# Nanobody substitutions against a BolA-like protein

The target, a BolA-like protein from Alveolata: MFRSLVRMVDQEVVRKKLVDTLKPALLEVNDVSGGCGASYDALIVSDAFEGKRLLDRQRLVNDALKEELKDIHAFTMKCVTPAEWEKRKPS

The starting nanobody, numbered sequentially rather than by an antibody scheme: EVQLLESGGGEVQPGGSLRLSCAASGFTLYLYGMSWYRQAPGKQREWVSIIDLMGRTRYAESVKGRFTISRDNAKNTLYLQMSSLRAEDTAVYYCARHDGTLPGRPDVADADYWGQGTLVTVKP

This is the structural model for those sequences.
Amino acid sequence: MFRSLVRMVDQEVVRKKLVDTLKPALLEVNDVSGGCGASYDALIVSDAFEGKRLLDRQRLVNDALKEELKDIHAFTMKCVTPAEWEKRKPS
Amino acid sequence: EVQLLESGGGEVQPGGSLRLSCAASGFTLYLYGMSWYRQAPGKQREWVSIIDLMGRTRYAESVKGRFTISRDNAKNTLYLQMSSLRAEDTAVYYCARHDGTLPGRPDVADADYWGQGTLVTVKP
């Protein structure tokens, strides 16, 4: 895939917003647009999701990234608590 | 470009102190888990300490109470303050970056970048 211009959201901007807002125990942020910063996939493990349903968890993330999402074409996320993450980890 | 550069190693007498530094460039240090490892001659690399995204610290049992991990976000630098040094602490010390921090798992580190190392020699 050929890139001619990169003026998208920097991965570190996304990471900073999520860290500062959700205080995650574990955070992975992957640029899935070949480095253009247009599409991201994130794993967010945070106590902030405790007691919240999927849509409410997604709203917390979307609110944290409100400004950045204006310039991101696709943002997919997995939002789990530390307890849920421990149950899902391969052994 | 992500780079980690360790410094501060040298020779020291038993009971002495050293402070190791790890200057980070190409990324913002506090957005990642950061750790120290060491490798003595003829031995496997072993975990020493970690500071996670929230600034919580953990230590290998062999160094608890003697070593302190810390960071200076303004200088983008990780530190390891070593005191009460023993001959068994002789090793090359490495800093490492993690894309995440695994709660309750100090022996599992998915480090994506490593420094070149700095040698610490504790004379017998």

All structures and outcomes here were computed, not measured in experiments.

## Candidate 1: Gly100→Ser

Gly100, in the binder's CDR3 loop, only brushed the target's Leu26 and Leu27. With serine there, predicted binding went down from the baseline, which was the starting design. No reliable pose emerged, but the loop may have needed glycine's small size or backbone freedom.

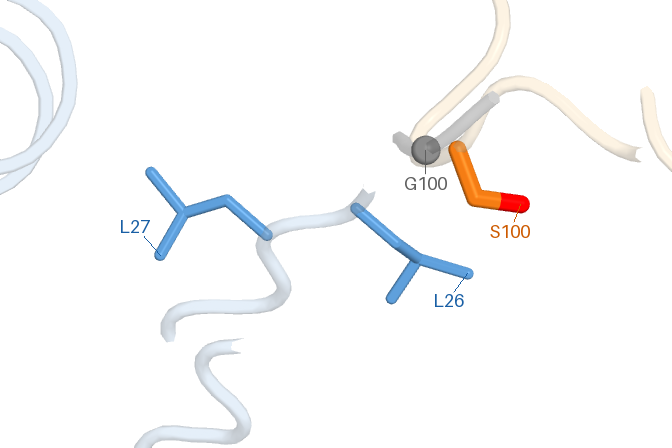
Gly100→Ser on the earlier pose, with the old residue gray, the new side chain orange and target Leu26 and Leu27 blue. Throughout, dashed lines are the polar contacts of just the one model drawn; only those that persist from model to model count as bonds in the text.

## Candidate 2: Tyr32→Glu and Thr101→Ala

Tyr32 in CDR1 hydrogen-bonded to target Glu12 and rested against Arg15, while Thr101 in CDR3 grazed target Leu26. What the pair produced was weaker predicted binding. The complex could not be modelled with confidence. A glutamate near Glu12 might have been repelled, though neither substitution was tested alone.

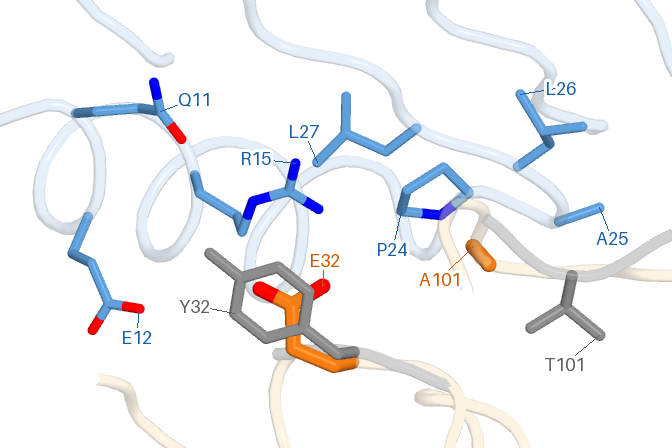
Tyr32→Glu and Thr101→Ala on the earlier pose, with target residues including Glu12, Arg15 and Leu26.

## Candidate 3: Arg56→Asp

Arg56 in CDR2 had no consistent partner on the target. According to the model, aspartate there likely diminished binding. The pose was uncertain, and no lost contact explained the result.

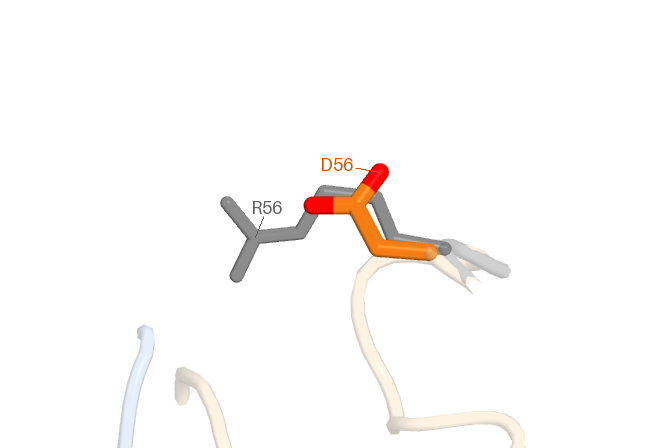
Arg56→Asp on the earlier pose, with no target residue close enough to draw.

## Candidate 4: Leu31→Tyr

Leu31 in CDR1 nestled against Arg15, Lys16 and Val19 on a target helix, and its backbone hydrogen-bonded to Arg15. With tyrosine, predicted binding fell. No dependable pose was found, possibly because the ring was too bulky for this spot.

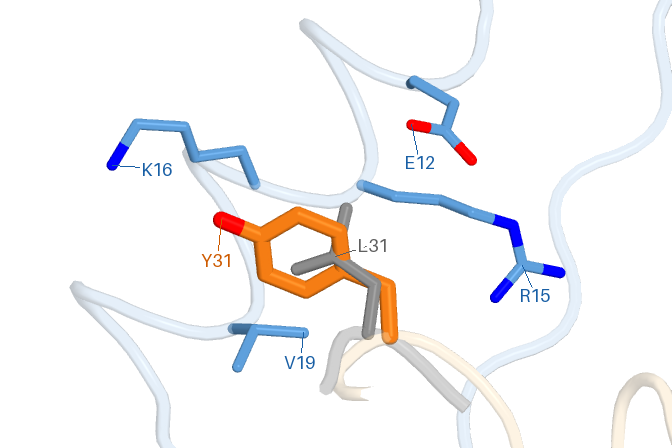
Leu31→Tyr with target Glu12, Arg15, Lys16 and Val19.

## Candidate 5: Thr101→Val

The binder's Thr101 made only glancing contact with target Leu26. What valine produced was essentially unaltered binding in the model. It touched Leu26 just as lightly, suggesting that threonine's hydroxyl contributed little, and it was not kept.

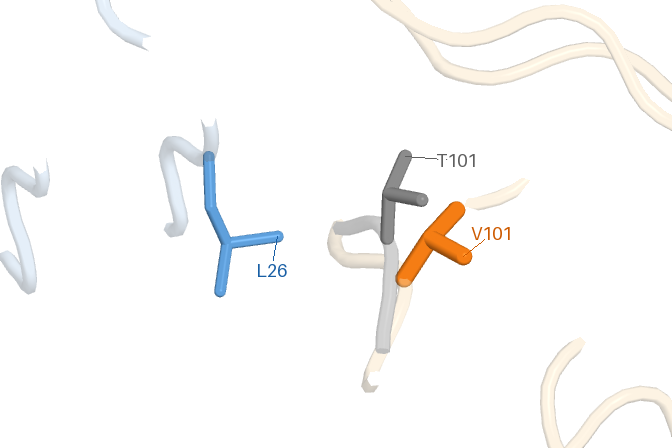
Thr101→Val with target Leu26, the old binder overlaid on the new pose.

## Candidate 6: Leu102→Ile

Leu102 in CDR3 skimmed target Leu26 and Lys89. From what the model said, isoleucine likely had no real effect on binding. It still skimmed Leu26, and the binder's Gly100 gained a backbone hydrogen bond with target Leu27, without evident benefit. The starting design remained the baseline.

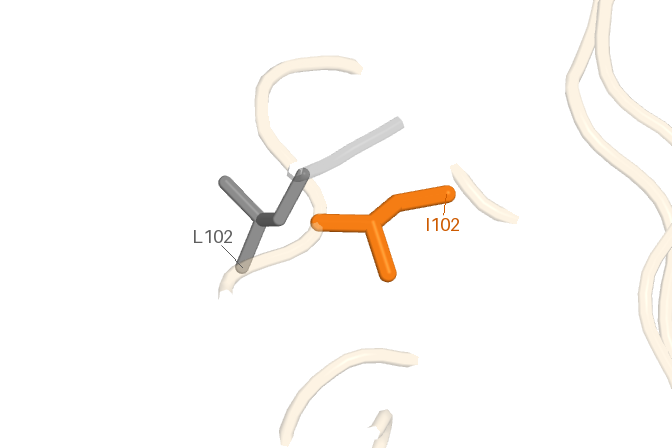
Leu102→Ile, the old binder overlaid on the new pose, with no target residue close enough to draw.

## Candidate 7: Asp99→Asn

Asp99 in CDR3 formed a salt bridge with target Arg15. With asparagine, predicted binding went up sharply, and this candidate became the baseline.

Asn99 hydrogen-bonded to target Arg15 through both side chain and backbone. On the target's strand, it also bonded to Asn30 and the backbone of Val29, and lay against Glu28. An amide can donate hydrogen bonds as well as accept them, and it carries no charge to repel Glu28. Those advantages probably outweighed the lost salt bridge.

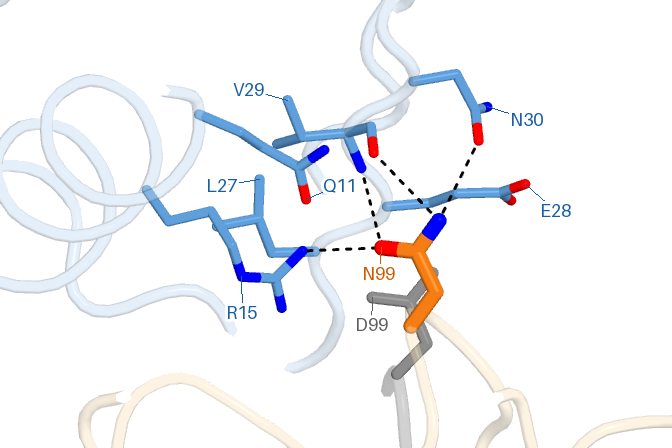
Asp99→Asn with target residues including Arg15, Glu28, Val29 and Asn30.

## Candidate 8: Asp52→Thr and Asn99→Gln

Asp52 in CDR2 grazed target Ala25, while the binder's Asn99 linked the target's helix and strand. What these substitutions yielded was weaker computed binding. Thr52 made no lasting contact. Gln99 kept the hydrogen bonds to target Arg15, Val29 and Asn30 but no longer lay against Glu28. Its extra length may have fitted poorly, although Thr52 could also have been responsible.

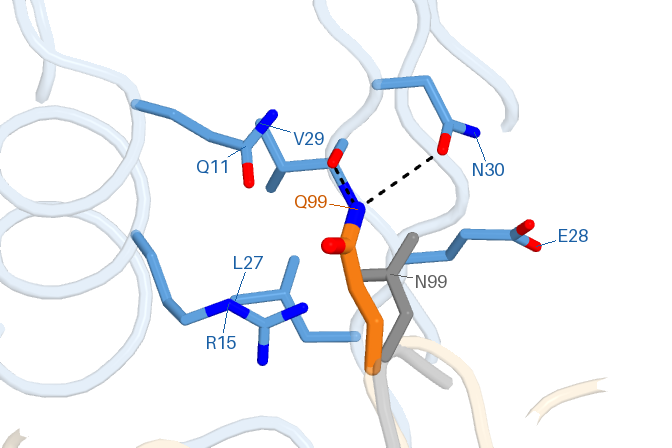
Asn99→Gln with target residues including Arg15, Glu28, Val29 and Asn30.

## Candidate 9: Arg56→Ser

In this baseline, the binder's Arg56 just reached target Ala25. The model indicated that serine likely left binding unchanged, and it was not adopted. Ser56 had no stable contact. Arginine thus seemed dispensable here, so the earlier loss with aspartate may have reflected the added negative charge.

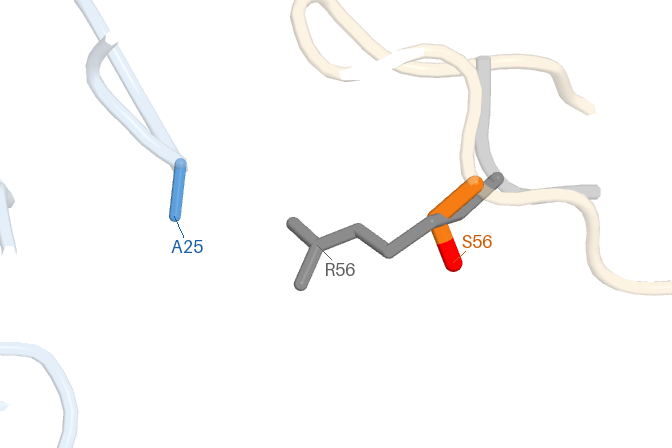
Arg56→Ser with target Ala25.

## Candidate 10: Phe27→Arg and Thr28→Val

Both CDR1 residues met target Glu12, Phe27 faintly and Thr28 through a backbone hydrogen bond. With the pair replaced, predicted binding dropped. Yet Arg27 formed a salt bridge with target Asp10 and leaned on Glu12, while Val28 preserved the backbone bond. The contacts did not explain the decline.

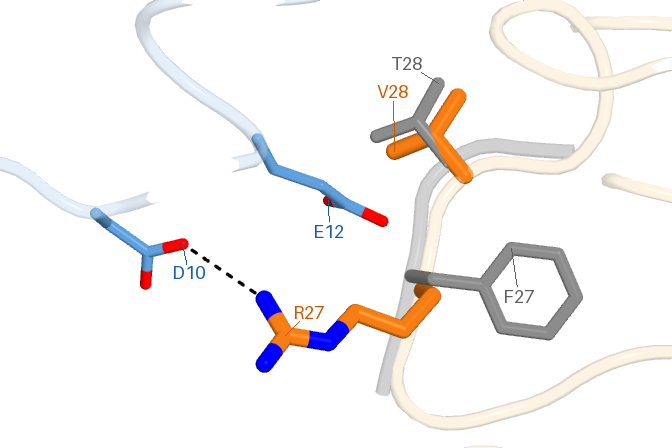
Phe27→Arg and Thr28→Val with target Asp10 and Glu12.

## Candidate 11: Leu53→Glu and Leu102→Tyr

Leu53 in CDR2 pressed against target Leu26 and Leu27, and Leu102 in CDR3 against target Trp85 and Lys89. What the combination produced was far weaker predicted binding. No trustworthy pose remained. Placing a charge against the strand's leucines was a plausible cause, but its effect could not be separated from the tyrosine's.

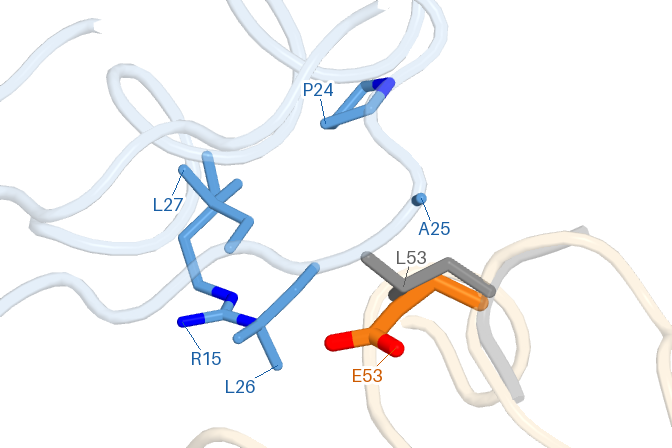
Leu53→Glu on the earlier pose, with target Arg15, Pro24, Ala25, Leu26 and Leu27.

## Candidate 12: Leu31→Glu

The binder's Leu31 still sat against target Arg15, Lys16 and Val19. By the model's account, glutamate likely diminished binding greatly. The binder could not be placed reliably. Although arginine and lysine have positive tips, their hydrocarbon stems can form a nonpolar surface with valine. Together with the tyrosine result, this suggested a need for a medium-sized hydrophobic residue.

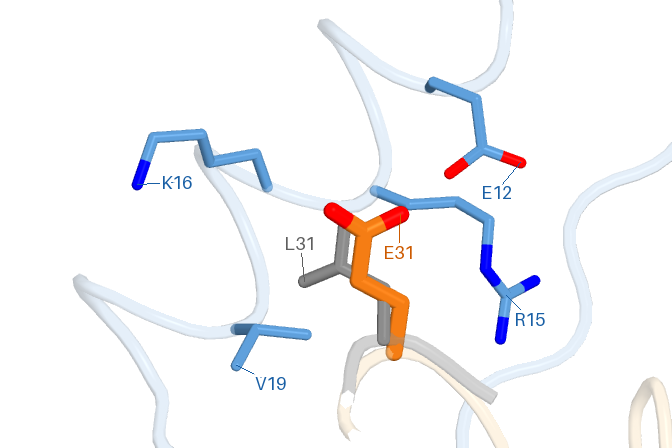
Leu31→Glu with target Glu12, Arg15, Lys16 and Val19.

## Candidate 13: Asn99→Phe

The binder's Asn99 hydrogen-bonded to target Arg15, Val29 and Asn30. With phenylalanine, predicted binding went down. Phe99 lay against target Glu28 and made a backbone bond with Leu27, but the earlier hydrogen bonds disappeared. The binder's Tyr30 and Leu53 also lost their packing against target Val19 and Leu27, respectively, so the ring may have shifted the wider interface.

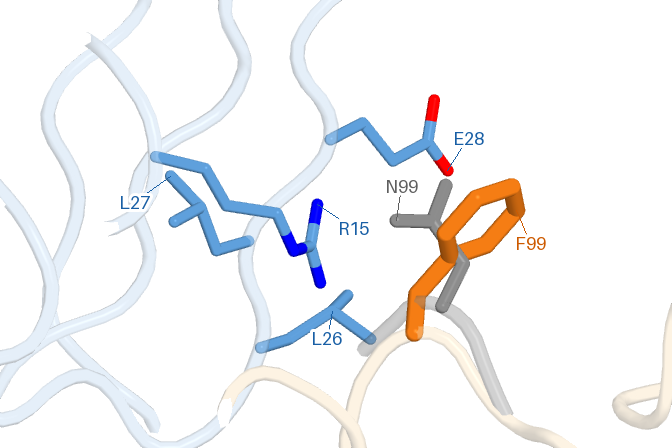
Asn99→Phe with target Arg15, Leu26, Leu27 and Glu28, the old binder overlaid on the new pose.

## Candidate 14: Met54→Gln

Met54 in CDR2 rested on Lys23 in a target loop. What glutamine produced was tighter predicted binding, and it joined Asn99 in the baseline. Gln54 hydrogen-bonded to the backbone of target Lys23 and settled against Pro24 and Ala25. It probably helped by offering a reach like methionine's with a tip able to bond to the loop's backbone.

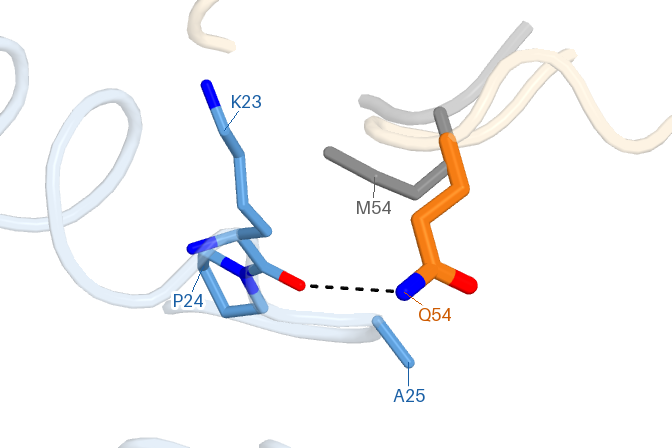
Met54→Gln with target Lys23, Pro24 and Ala25.

## Candidate 15: Gln54→Met and Thr101→His

The binder's Gln54 held the backbone of target Lys23, while its Thr101 lightly touched target Leu26. From what the model said, the pair likely diminished binding. His101 made fuller contact with Leu26, and Met54 lay against target Lys23 and Pro24 without the hydrogen bond. Given the preceding candidate, losing glutamine was the likelier cause.

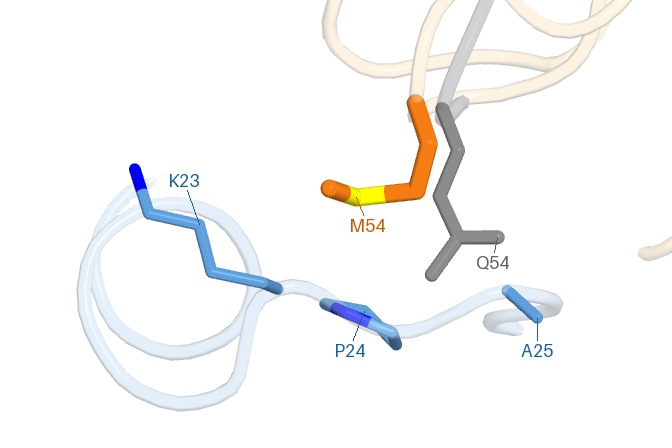
Gln54→Met with target Lys23, Pro24 and Ala25.

## Candidate 16: Thr101→His and Leu102→Arg

Both CDR3 residues met target Leu26, Thr101 marginally and Leu102 more closely. With both replaced, predicted binding rose, and the pair was carried into the baseline.

His101 now lay against Leu26, while Arg102 only brushed target Trp85. Elsewhere, the binder's Arg56 gained a salt bridge with target Asp47, its Gly100 a backbone bond with target Leu27, and its Pro103 contact with Trp85. Its Leu53 left Leu26, and its Asn99 lost the backbone bond to target Arg15. The benefit may have come from this broader resettling, and neither substitution could be credited alone.

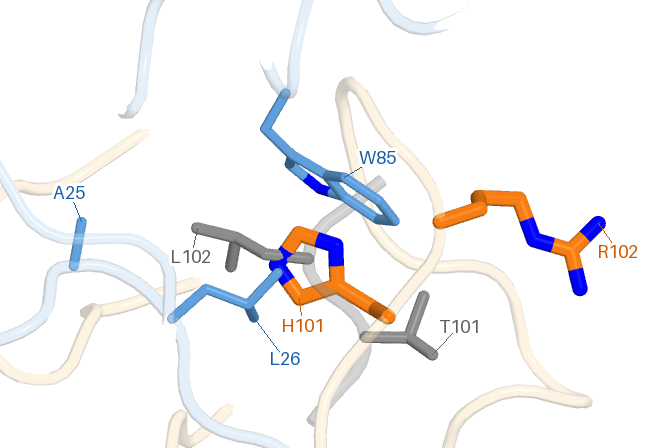
Thr101→His and Leu102→Arg with target Ala25, Leu26 and Trp85.

## Candidate 17: Tyr32→Arg

The binder's Tyr32 still hydrogen-bonded to target Glu12 and lay along Arg15. What arginine produced was weaker modelled binding. Arg32 bonded to target Gln11 and formed a salt bridge with Glu12, but brought its positive charge close to Arg15. Although the binder's Leu53 regained target Leu26, its Arg56, Gly100 and Gly104 lost their bonds to target Asp47, Leu27 and Glu86, respectively. Repulsion and these distant losses probably outweighed the gains.

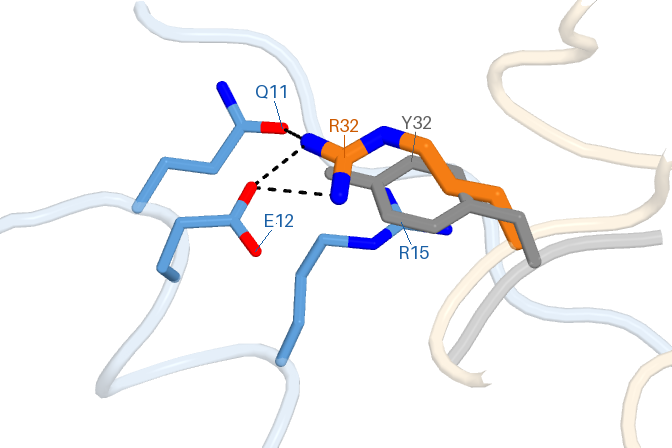
Tyr32→Arg with target Gln11, Glu12 and Arg15.

## The final design and what the target wants

The best design was candidate 16, carrying Met54→Gln, Asp99→Asn, Thr101→His and Leu102→Arg. It was predicted to bind far better than the starting nanobody, and its interface was modelled with confidence.

Final sequence: EVQLLESGGGEVQPGGSLRLSCAASGFTLYLYGMSWYRQAPGKQREWVSIIDLQGRTRYAESVKGRFTISRDNAKNTLYLQMSSLRAEDTAVYYCARHNGHRPGRPDVADADYWGQGTLVTVKP

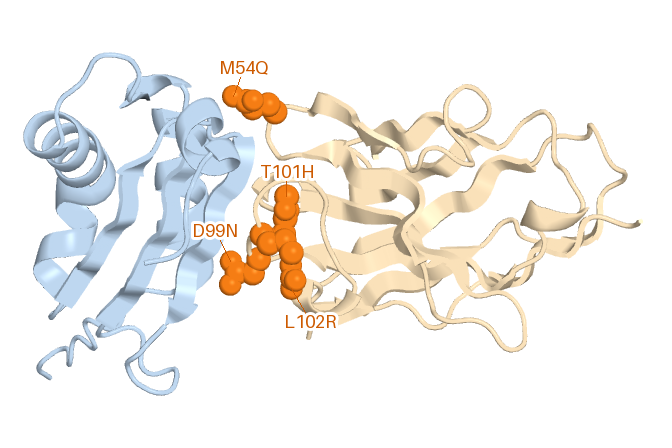
The final complex, with the target pale blue, the binder pale orange and side chains that differ from the start as orange spheres.

Along the target's helix, the predictions favored a medium-sized hydrophobic residue, leucine, at binder position 31, and an uncharged tyrosine at 32 beside target Glu12 and Arg15. The binder's Tyr30, never varied, added hydrogen bonds to target Lys16 and Asp20.

Along the target's strand and adjoining loop, the clearest preference was for neutral amides that could bond to backbone: asparagine at binder position 99 and glutamine at 54. Around them, the favored binder kept a nonpolar Leu53 and a small Gly100 against target Leu27 and combined His101 with Arg102, while its Pro103 and Gly104 reached target Trp85 and Glu86.

The predictions argued against tyrosine or glutamate at binder position 31, arginine at 32, aspartate at 56, aspartate or phenylalanine at 99, and serine at 100. Glutamate at 32 or 53 and glutamine at 99 were also suspect, though tested only in pairs. Overall, they favored close fit and well-placed hydrogen bonds over simply setting an opposite charge beside a charged target residue.